# Antibody substitutions at the strand surface of a TonB family protein

A tyrosine on a β-strand, surrounded by acidic and basic side chains, marks this site on a TonB family protein from Acidiphilium sp. PM. The binder is an antibody Fv. All structures and effects described here are computed, and none is measured.

Target: MHVTQTMRMLGVNGTAFIEFTLAPNGKLLSAQVYRSSGNPLIDRAALDAVRHHRFPPFPGTEDKTFAVPIEIRVGE

Starting Fv: VH: EVKLVESGGGLVKPGGSLKLSCTASGITLSNNRISWVRQIPEKRLEWVASILSLGYIDYPDSVKGRFTISRDNVRNILYLQMSSLRSEDTALYYCARLSRRSYWGQGTLVTVSS VL: DIVMTQAAFSNPVTLGTSASISCRSTKSLDDDYGDIQFYWYLQKPGQSPQLLIYQVSKRASGVPDRFSSSGSGTDFTLRISRVEAEDVGVYYCAQRLQRTSTFGGGTKLEIK

A model of the two together, with the target as the first chain:
């Protein structure tokens, strides 16, 4: 997970739920906050984590939408 | 071809209960955010329930505690259990996927009247 | 609660000319890092709603390029160039900020 210098200085930790949609080839089609961590820096980091992740392809022709918790911890 | 077909609507008295079903083909309900949306004839649309792929569920305050959304992943059927029905719940109820590839059923009419 | 506001009727337009439909939200829909969940739907007479636009400005599959949409914050506009008879119906804006969804009251497109 990417952590900004500001987050490291503040020692910020938290969990955001990110809803995102993948095409079968693993392409990220959308990402948005489903449940906020209560901290916009954590929410931004969670979105960035999803956007930078390389998703494997999966069988079929149908897009899939997930909502998962993303934990952000300083120094990781 | 994606098809969503609602059923279970009808006439019910205030305070009554009714269970709606939505049978889906061509999409897998458990891979999607799926919603119930209702429409007063020729008037506004109102979202009333959603269920996400991992089973997270949301309702607006207007129906919370009275409506329950559920999903049978084996049969690929979405349900809306409605209780404590009021006249203002009278509407055409749609099963819908509201994402970038949107699908809506034809709706099933619920009439709450004395 | 986020309220989505639309005029009930568009200004009447002549076939082949442009139409514009506005939508305003009571809360900014901007998100610095997330995809903005703002949509336009068309409900033709006797039909279920159909998606025209998602993520503010992206056309749904099969929607002609004469439909376009823009906006940010609280103000959003759908534009239809070269209006055709098949465009008649009620246009709804909608938003989904995180867990909840709300729809505008709908704007009926009128043709002279």
């Amino acid at each position: 997970m990417h952590v900004t210098q500001t987050m490291r200085m503040l020692g910020v930790n938290g969990t955001a739920f990110i809803e995102f949609t993948l095409a079968p080839n693993g392409k990220l089609l959308s990402a948005q906050v489903y449940r906020s961590s209560g901290n916009p820096l954590i929410d931004r980091a969670a979105l960035d984590a999803v956007r930078h992740h390389r998703f494997p392809p999966f069988p079929g022709t149908e897009d899939k939408t997930f909502a998962v918790p993303i934990e952000i911890r300083v120094g990781e | 071809e994606v098809k969503l077909v609602e059923s279970g609507g009808g006439l019910v008295k205030p305070g009554g209960s009714l269970k709606l079903s939505c049978t889906a083909s061509g999409i897998t309900l458990s891979n999607n955010r799926i919603s119930w949306v209702r429409q007063i004839p020729e008037k506004r649309l109102e979202w009333v329930a959603s269920i996400l792929s991992l089973g997270y569920i949301d309702y607006p305050d207007s129906v919370k505690g009275r409506f329950t959304i559920s999903r049978d992943n084996v049969r690929n059927i979405l349900y809306l259990q409605m209780s404590s029905l009021r006249s203002e719940d009278t509407a055409l109820y749609y099963c819908a996927r509201l994402s970038r590839r949107s699908y809506w059923g034809q709706g099933t009419l619920v009439t709450v009247s004395s | 609660d986020i309220v989505m506001t639309q005029a009930a009727f568009s200004n009447p337009v002549t076939l082949g000319t442009s139409a514009s439909i506005s939508c305003r939200s009571t809360k900014s829909l901007d998100d610095d890092y997330g995809d903005i969940q703002f949509y336009w739907y068309l409900q033709k007479p006797g039909q279920s709603p159909q998606l025209l636009i998602y993520q503010v400005s992206k056309r749904a599959s099969g929607v002609p390029d004469r439909f376009s949409s823009s906006g940010s914050g609280t103000d959003f506009t759908l534009r239809i160039s070269r209006v055709e008879a098949e465009d008649v119906g009620v246009y709804y804006c909608a938003q989904r900020l995180q867990r909840t969804s709300t729809f505008g009251g709908g704007t009926k497109l009128e043709i002279k």

H: and L: mark heavy- and light-chain residues, numbered sequentially along each chain, while unprefixed residues belong to the target. Each design is built on, and compared with, the best so far, called the incumbent.

## Loops facing R44, K64 and Y34

Design 1 is L:Y33D/L:Q98R. In CDR-L1, L:Y33 packs against R44 and L47 and hydrogen-bonds to R51 through its backbone; in CDR-L3, L:Q98 rests on V33. The predicted effect is positive, and both substitutions carry forward. L:D33 trades L47 packing for a salt bridge with R44, and L:R98 reaches Y34 as well as V33, although H:R101 loses its salt bridge with D63. Either charge pairing or broader packing could account for the gain.

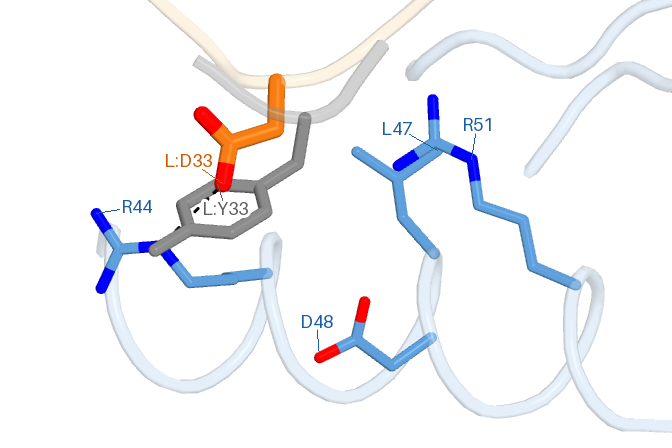
L:Y33D near R44, L47 and R51, with the old side chain gray, the new one orange and target residues blue. Only one of the repeated predictions is pictured each time, with dashes for its possible hydrogen bonds; only those that persist from model to model count as bonds in the text.

Design 2, H:N31H/H:R33K, alters CDR-H1, where H:N31 lies against K64 and pairs backbones with T65, and H:R33 forms a salt bridge with E19. It is predicted to bind much more weakly. H:H31 adds a hydrogen bond to K64 and H:K33 still pairs with E19, but the L:R96–E19 bridge, the L:Q37–Q32 hydrogen bond and H:Y56 packing on Y34 disappear. These losses may outweigh the local gains.

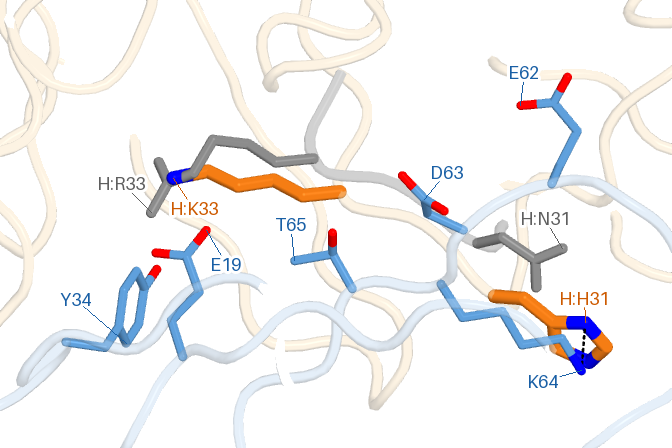
H:N31H/H:R33K with E19, K64 and T65.

In design 3, H:L54F/L:R99F, phenylalanines replace a CDR-H2 leucine that grazes A67 and V68 and a CDR-L3 arginine that packs on Y34, close to the like charge of R35. The predicted effect is strongly negative. The complex cannot be modelled reliably, so contacts offer no explanation.

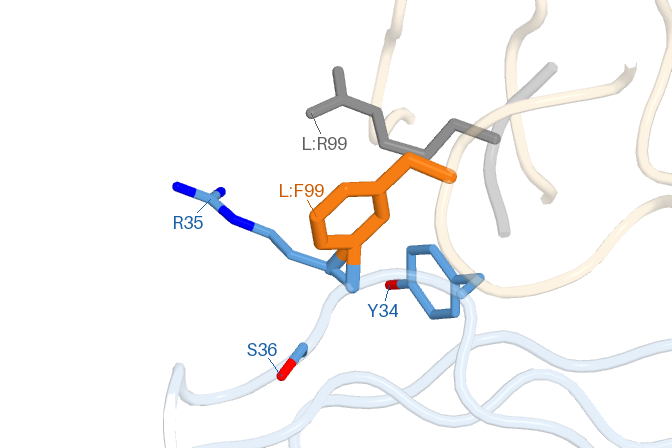
L:R99F beside Y34, R35 and S36.

Design 4, H:N31D/L:R99L, revisits the asparagine against K64 and T65 and the arginine on Y34. Predicted binding is again far weaker. H:D31 gains a salt bridge with K64 and L:L99 still touches Y34, but H:D58 loses hold of that tyrosine and the L:Q37–Q32 hydrogen bond breaks. The polar end of L:R99 may help organize this region, although neither replacement is tested alone.

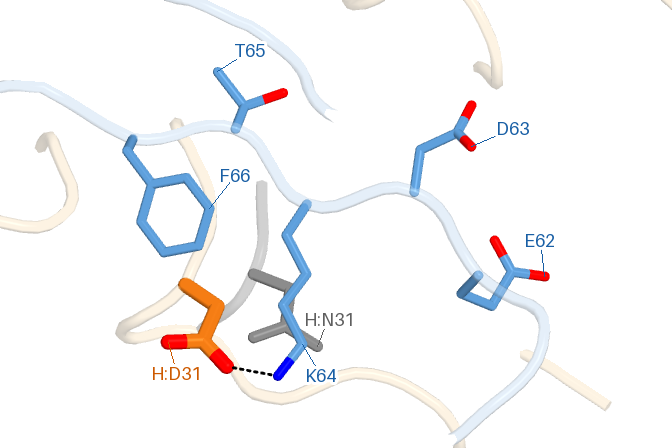
H:N31D beside K64 and T65.

## CDR-H2 and CDR-L1 along the strands

Design 5 combines H:L52G/H:S53N. The leucine packs on Y34, and the serine hydrogen-bonds to the T65 backbone. This pair is predicted to bind more weakly. H:N53 preserves the hydrogen bond, but H:G52 makes no lasting contact and the H:R33–E19 bridge is lost. Removing the leucine's hydrophobic surface is a plausible cause.

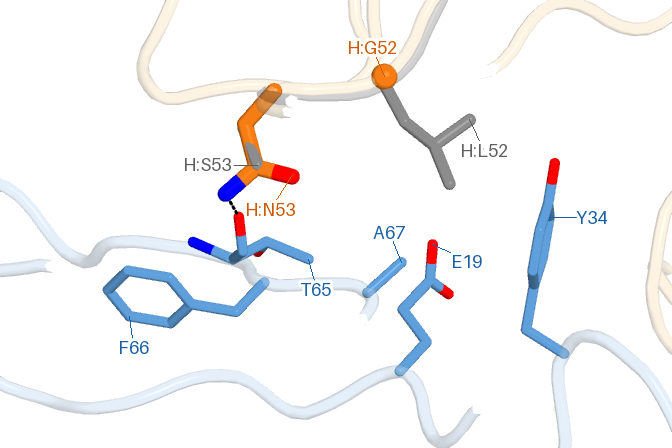
H:L52G/H:S53N near Y34, T65 and A67.

Design 6, L:G34P, replaces a glycine that only brushes A31, Q32, L47 and R51. The predicted effect is negative. Proline packs on R51 and neighboring L:D35 gains a salt bridge to it, but the backbone pairing of L:D35 with A31 breaks. The rigid ring probably disfavors the loop shape needed for that pairing.

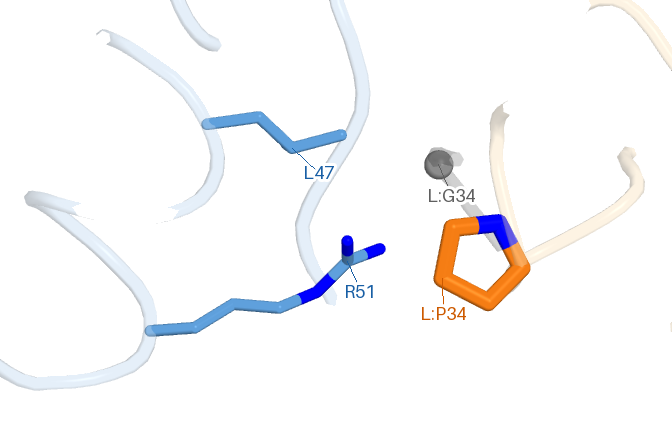
L:G34P near L47 and R51, with the old binder overlaid on the new pose.

H:D58K, design 7, reverses the charge of an aspartate that packs against and hydrogen-bonds to Y34. The Fv is predicted to bind far more weakly, and its placement becomes uncertain. The longer, positive lysine presumably cannot stand in for a carboxylate that accepts a hydrogen bond from the tyrosine.

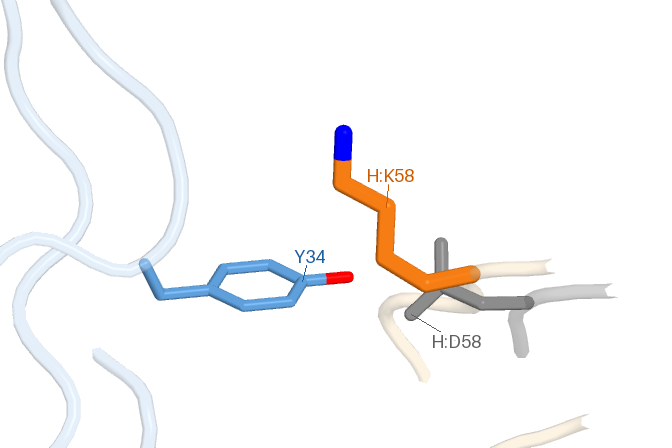
H:D58K beside Y34.

Design 8 is L:D35V. The aspartate packs on S30 and hydrogen-bonds to the A31 backbone through both its main chain and its side chain. The predicted effect is large and negative. Valine retains no stable contact, which suggests that this strand edge needs a polar partner.

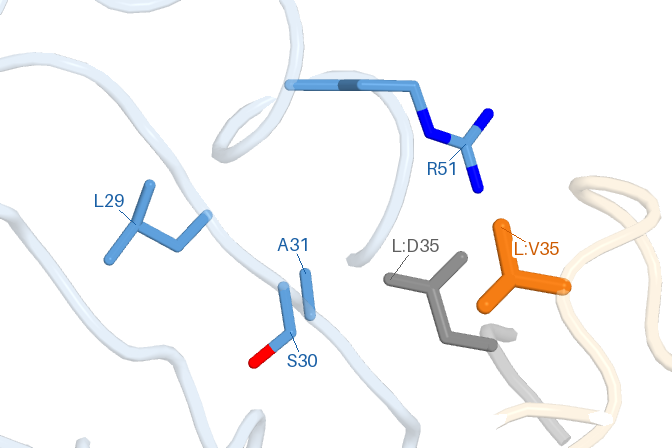
L:D35V near S30, A31 and R51.

Design 9, H:S53I/L:G34D, changes the serine bonded to T65 and the glycine lying loosely by A31 and Q32. Predicted binding weakens sharply. H:I53 exchanges the hydrogen bond for packing on K64, T65 and F66, while L:D34 touches Q32 and bonds to the V33 backbone. Burying a backbone polar group without its partner may be costly, as may losing glycine's flexibility.

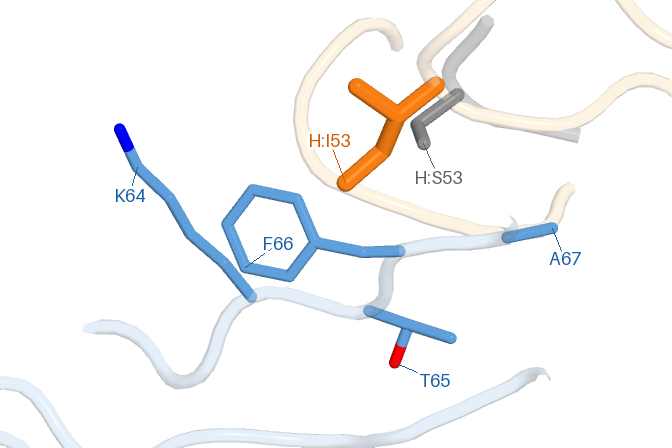
H:S53I against K64, T65 and F66.

Design 10, H:G55A, adds a methyl group at a CDR-H2 position with no persistent target contact. It is predicted to bind more tightly and becomes the incumbent. Alanine also stays clear of the target, but H:L52 moves from Y34 onto T65 and F66, and H:Y56 gains a hydrogen bond to the A67 backbone. The benefit therefore seems to come through loop shape.

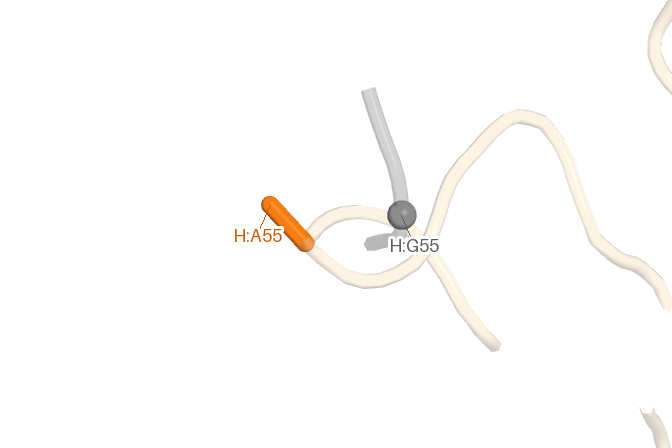
H:G55A, with no target residue near enough to be drawn.

## Around E19, R44 and V33

Design 11 makes H:R33K alone, at an arginine that now only skims E19. The predicted effect is strongly negative. Lysine forms a salt bridge with E19, yet the L:Q37–Q32 hydrogen bond is lost, as in design 2. This substitution could thus explain much of that earlier decline. Arginine may support the Fv's own structure, but the contacts leave the mechanism unclear.

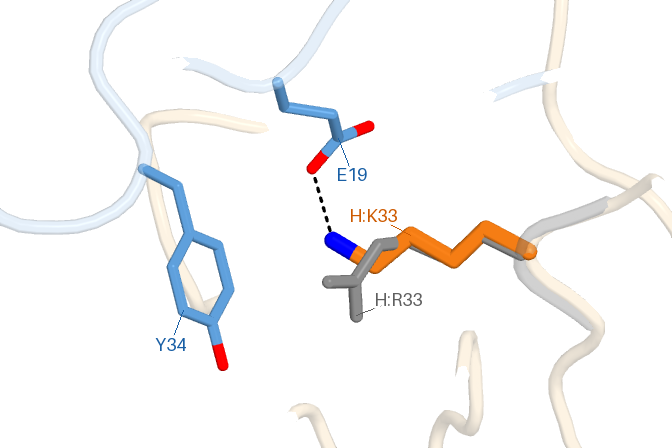
H:R33K near E19 and Y34.

Design 12, H:I27G/L:R96I, replaces a CDR-H1 isoleucine in marginal contact with E62 and a CDR-L3 arginine paired with E19. It is predicted to bind more weakly. H:G27 remains marginal and L:I96 has no steady partner. CDR-H1 rearranges its hydrogen bonds, and H:L52 leaves F66. The lost salt bridge is a likely contributor, though the glycine may share responsibility.

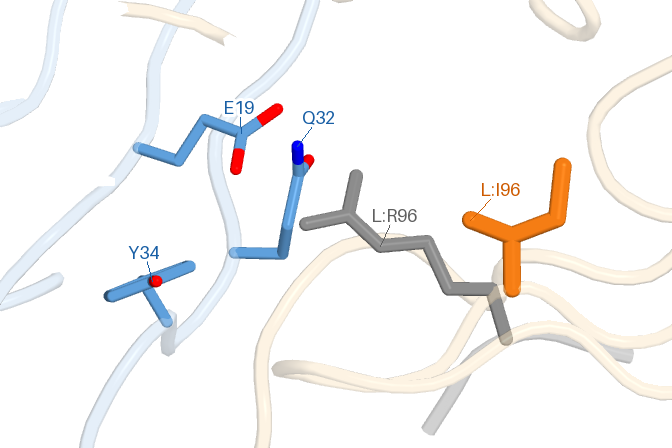
L:R96I near E19, Q32 and Y34.

L:D33W, design 13, returns an aromatic ring to the position that forms a salt bridge with R44 and a backbone hydrogen bond with R51. The predicted effect is negative. Tryptophan packs on P40 and R44 and bonds to the P40 backbone, but both earlier polar interactions vanish, as does the L:Q37–Q32 hydrogen bond. Together with design 1, this suggests that the basic patch prefers a small acid to a ring.

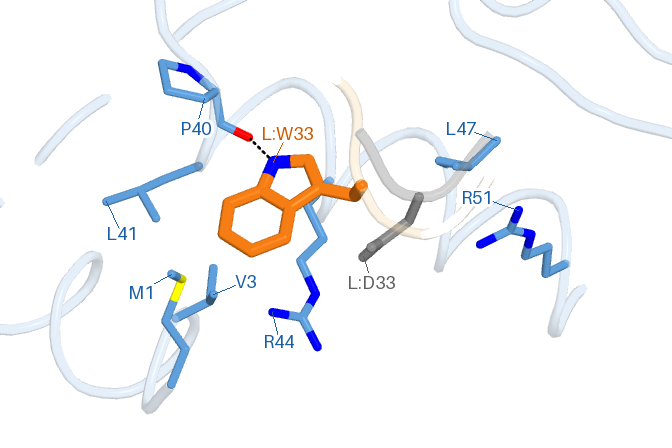
L:D33W beside P40, R44 and R51.

Design 14, H:L54P/L:L97Y, changes leucines in CDR-H2 and CDR-L3 that have no stable target contact. It is predicted to bind more tightly, and both substitutions are kept. Neither new residue engages the target, but H:N32 gains hydrogen bonds to T65 and the D63 backbone, and the H:R101–D63 bridge returns. Better positioning of the loops is a plausible reason, though the two contributions cannot be separated.

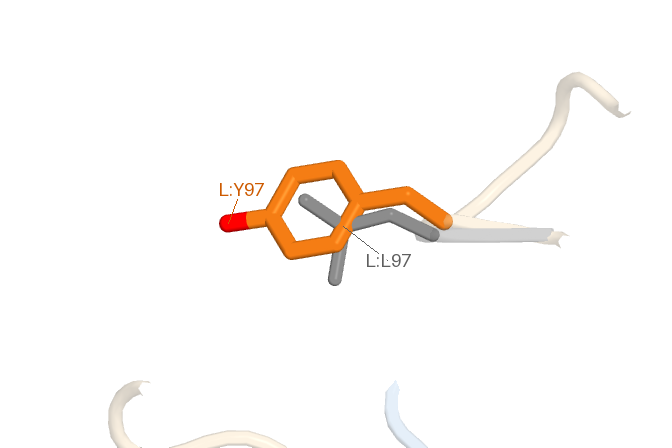
L:L97Y, with no target residue within drawing range.

Design 15, L:R98K, shortens the basic side chain lying across V33 and Y34. The predicted effect is about neutral, so the incumbent stays. Lysine keeps V33 but releases Y34, and the H:R101–D63 bridge lapses, suggesting that neither lost interaction is essential.

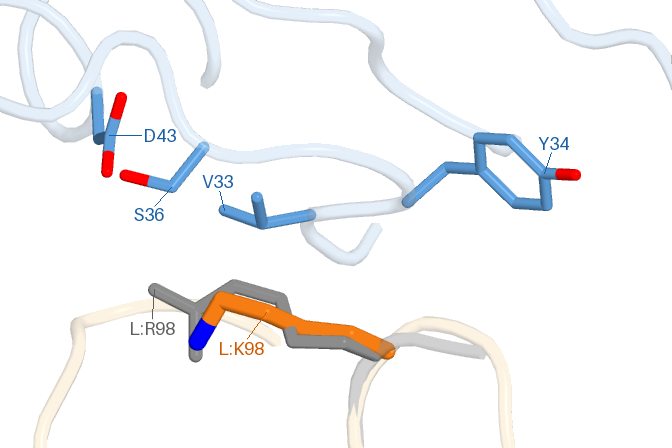
L:R98K beside V33 and Y34.

## What the site favors

Design 14 is the best overall, carrying H:L54P/H:G55A/L:Y33D/L:Q98R/L:L97Y. It is predicted to bind much more tightly than the starting Fv, with a confidently modelled interface.

Final Fv: VH: EVKLVESGGGLVKPGGSLKLSCTASGITLSNNRISWVRQIPEKRLEWVASILSPAYIDYPDSVKGRFTISRDNVRNILYLQMSSLRSEDTALYYCARLSRRSYWGQGTLVTVSS VL: DIVMTQAAFSNPVTLGTSASISCRSTKSLDDDDGDIQFYWYLQKPGQSPQLLIYQVSKRASGVPDRFSSSGSGTDFTLRISRVEAEDVGVYYCAQRYRRTSTFGGGTKLEIK

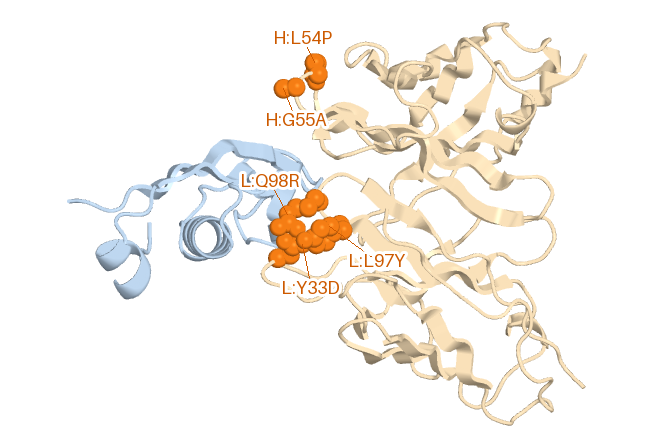
The final complex, with the target pale blue, the binder pale orange and substituted side chains as orange spheres.

The predictions favor surrounding Y34 with an aspartate at H:58, an aromatic ring at H:56 and arginine at L:99. They also favor partners for the exposed strand backbones: L:D35 at A31, H:N31 at T65 and H:Y56 at A67. H:L52 supplies hydrophobic packing across T65 to A67, L:R96 pairs with E19, and L:98 accepts arginine or lysine against V33. Aspartate appears preferable to an aromatic residue at L:33, although its R44 bridge is not among the final model's contacts.

Away from direct contact, the models favor alanine at H:55 and the H:P54/L:Y97 combination. They disfavor lysine at H:33 or H:58, valine at L:35 and replacement of L:G34, where proline is the only substitution tested alone. An added salt bridge or larger packing surface is not enough to improve predicted binding when existing hydrogen bonds are lost with it.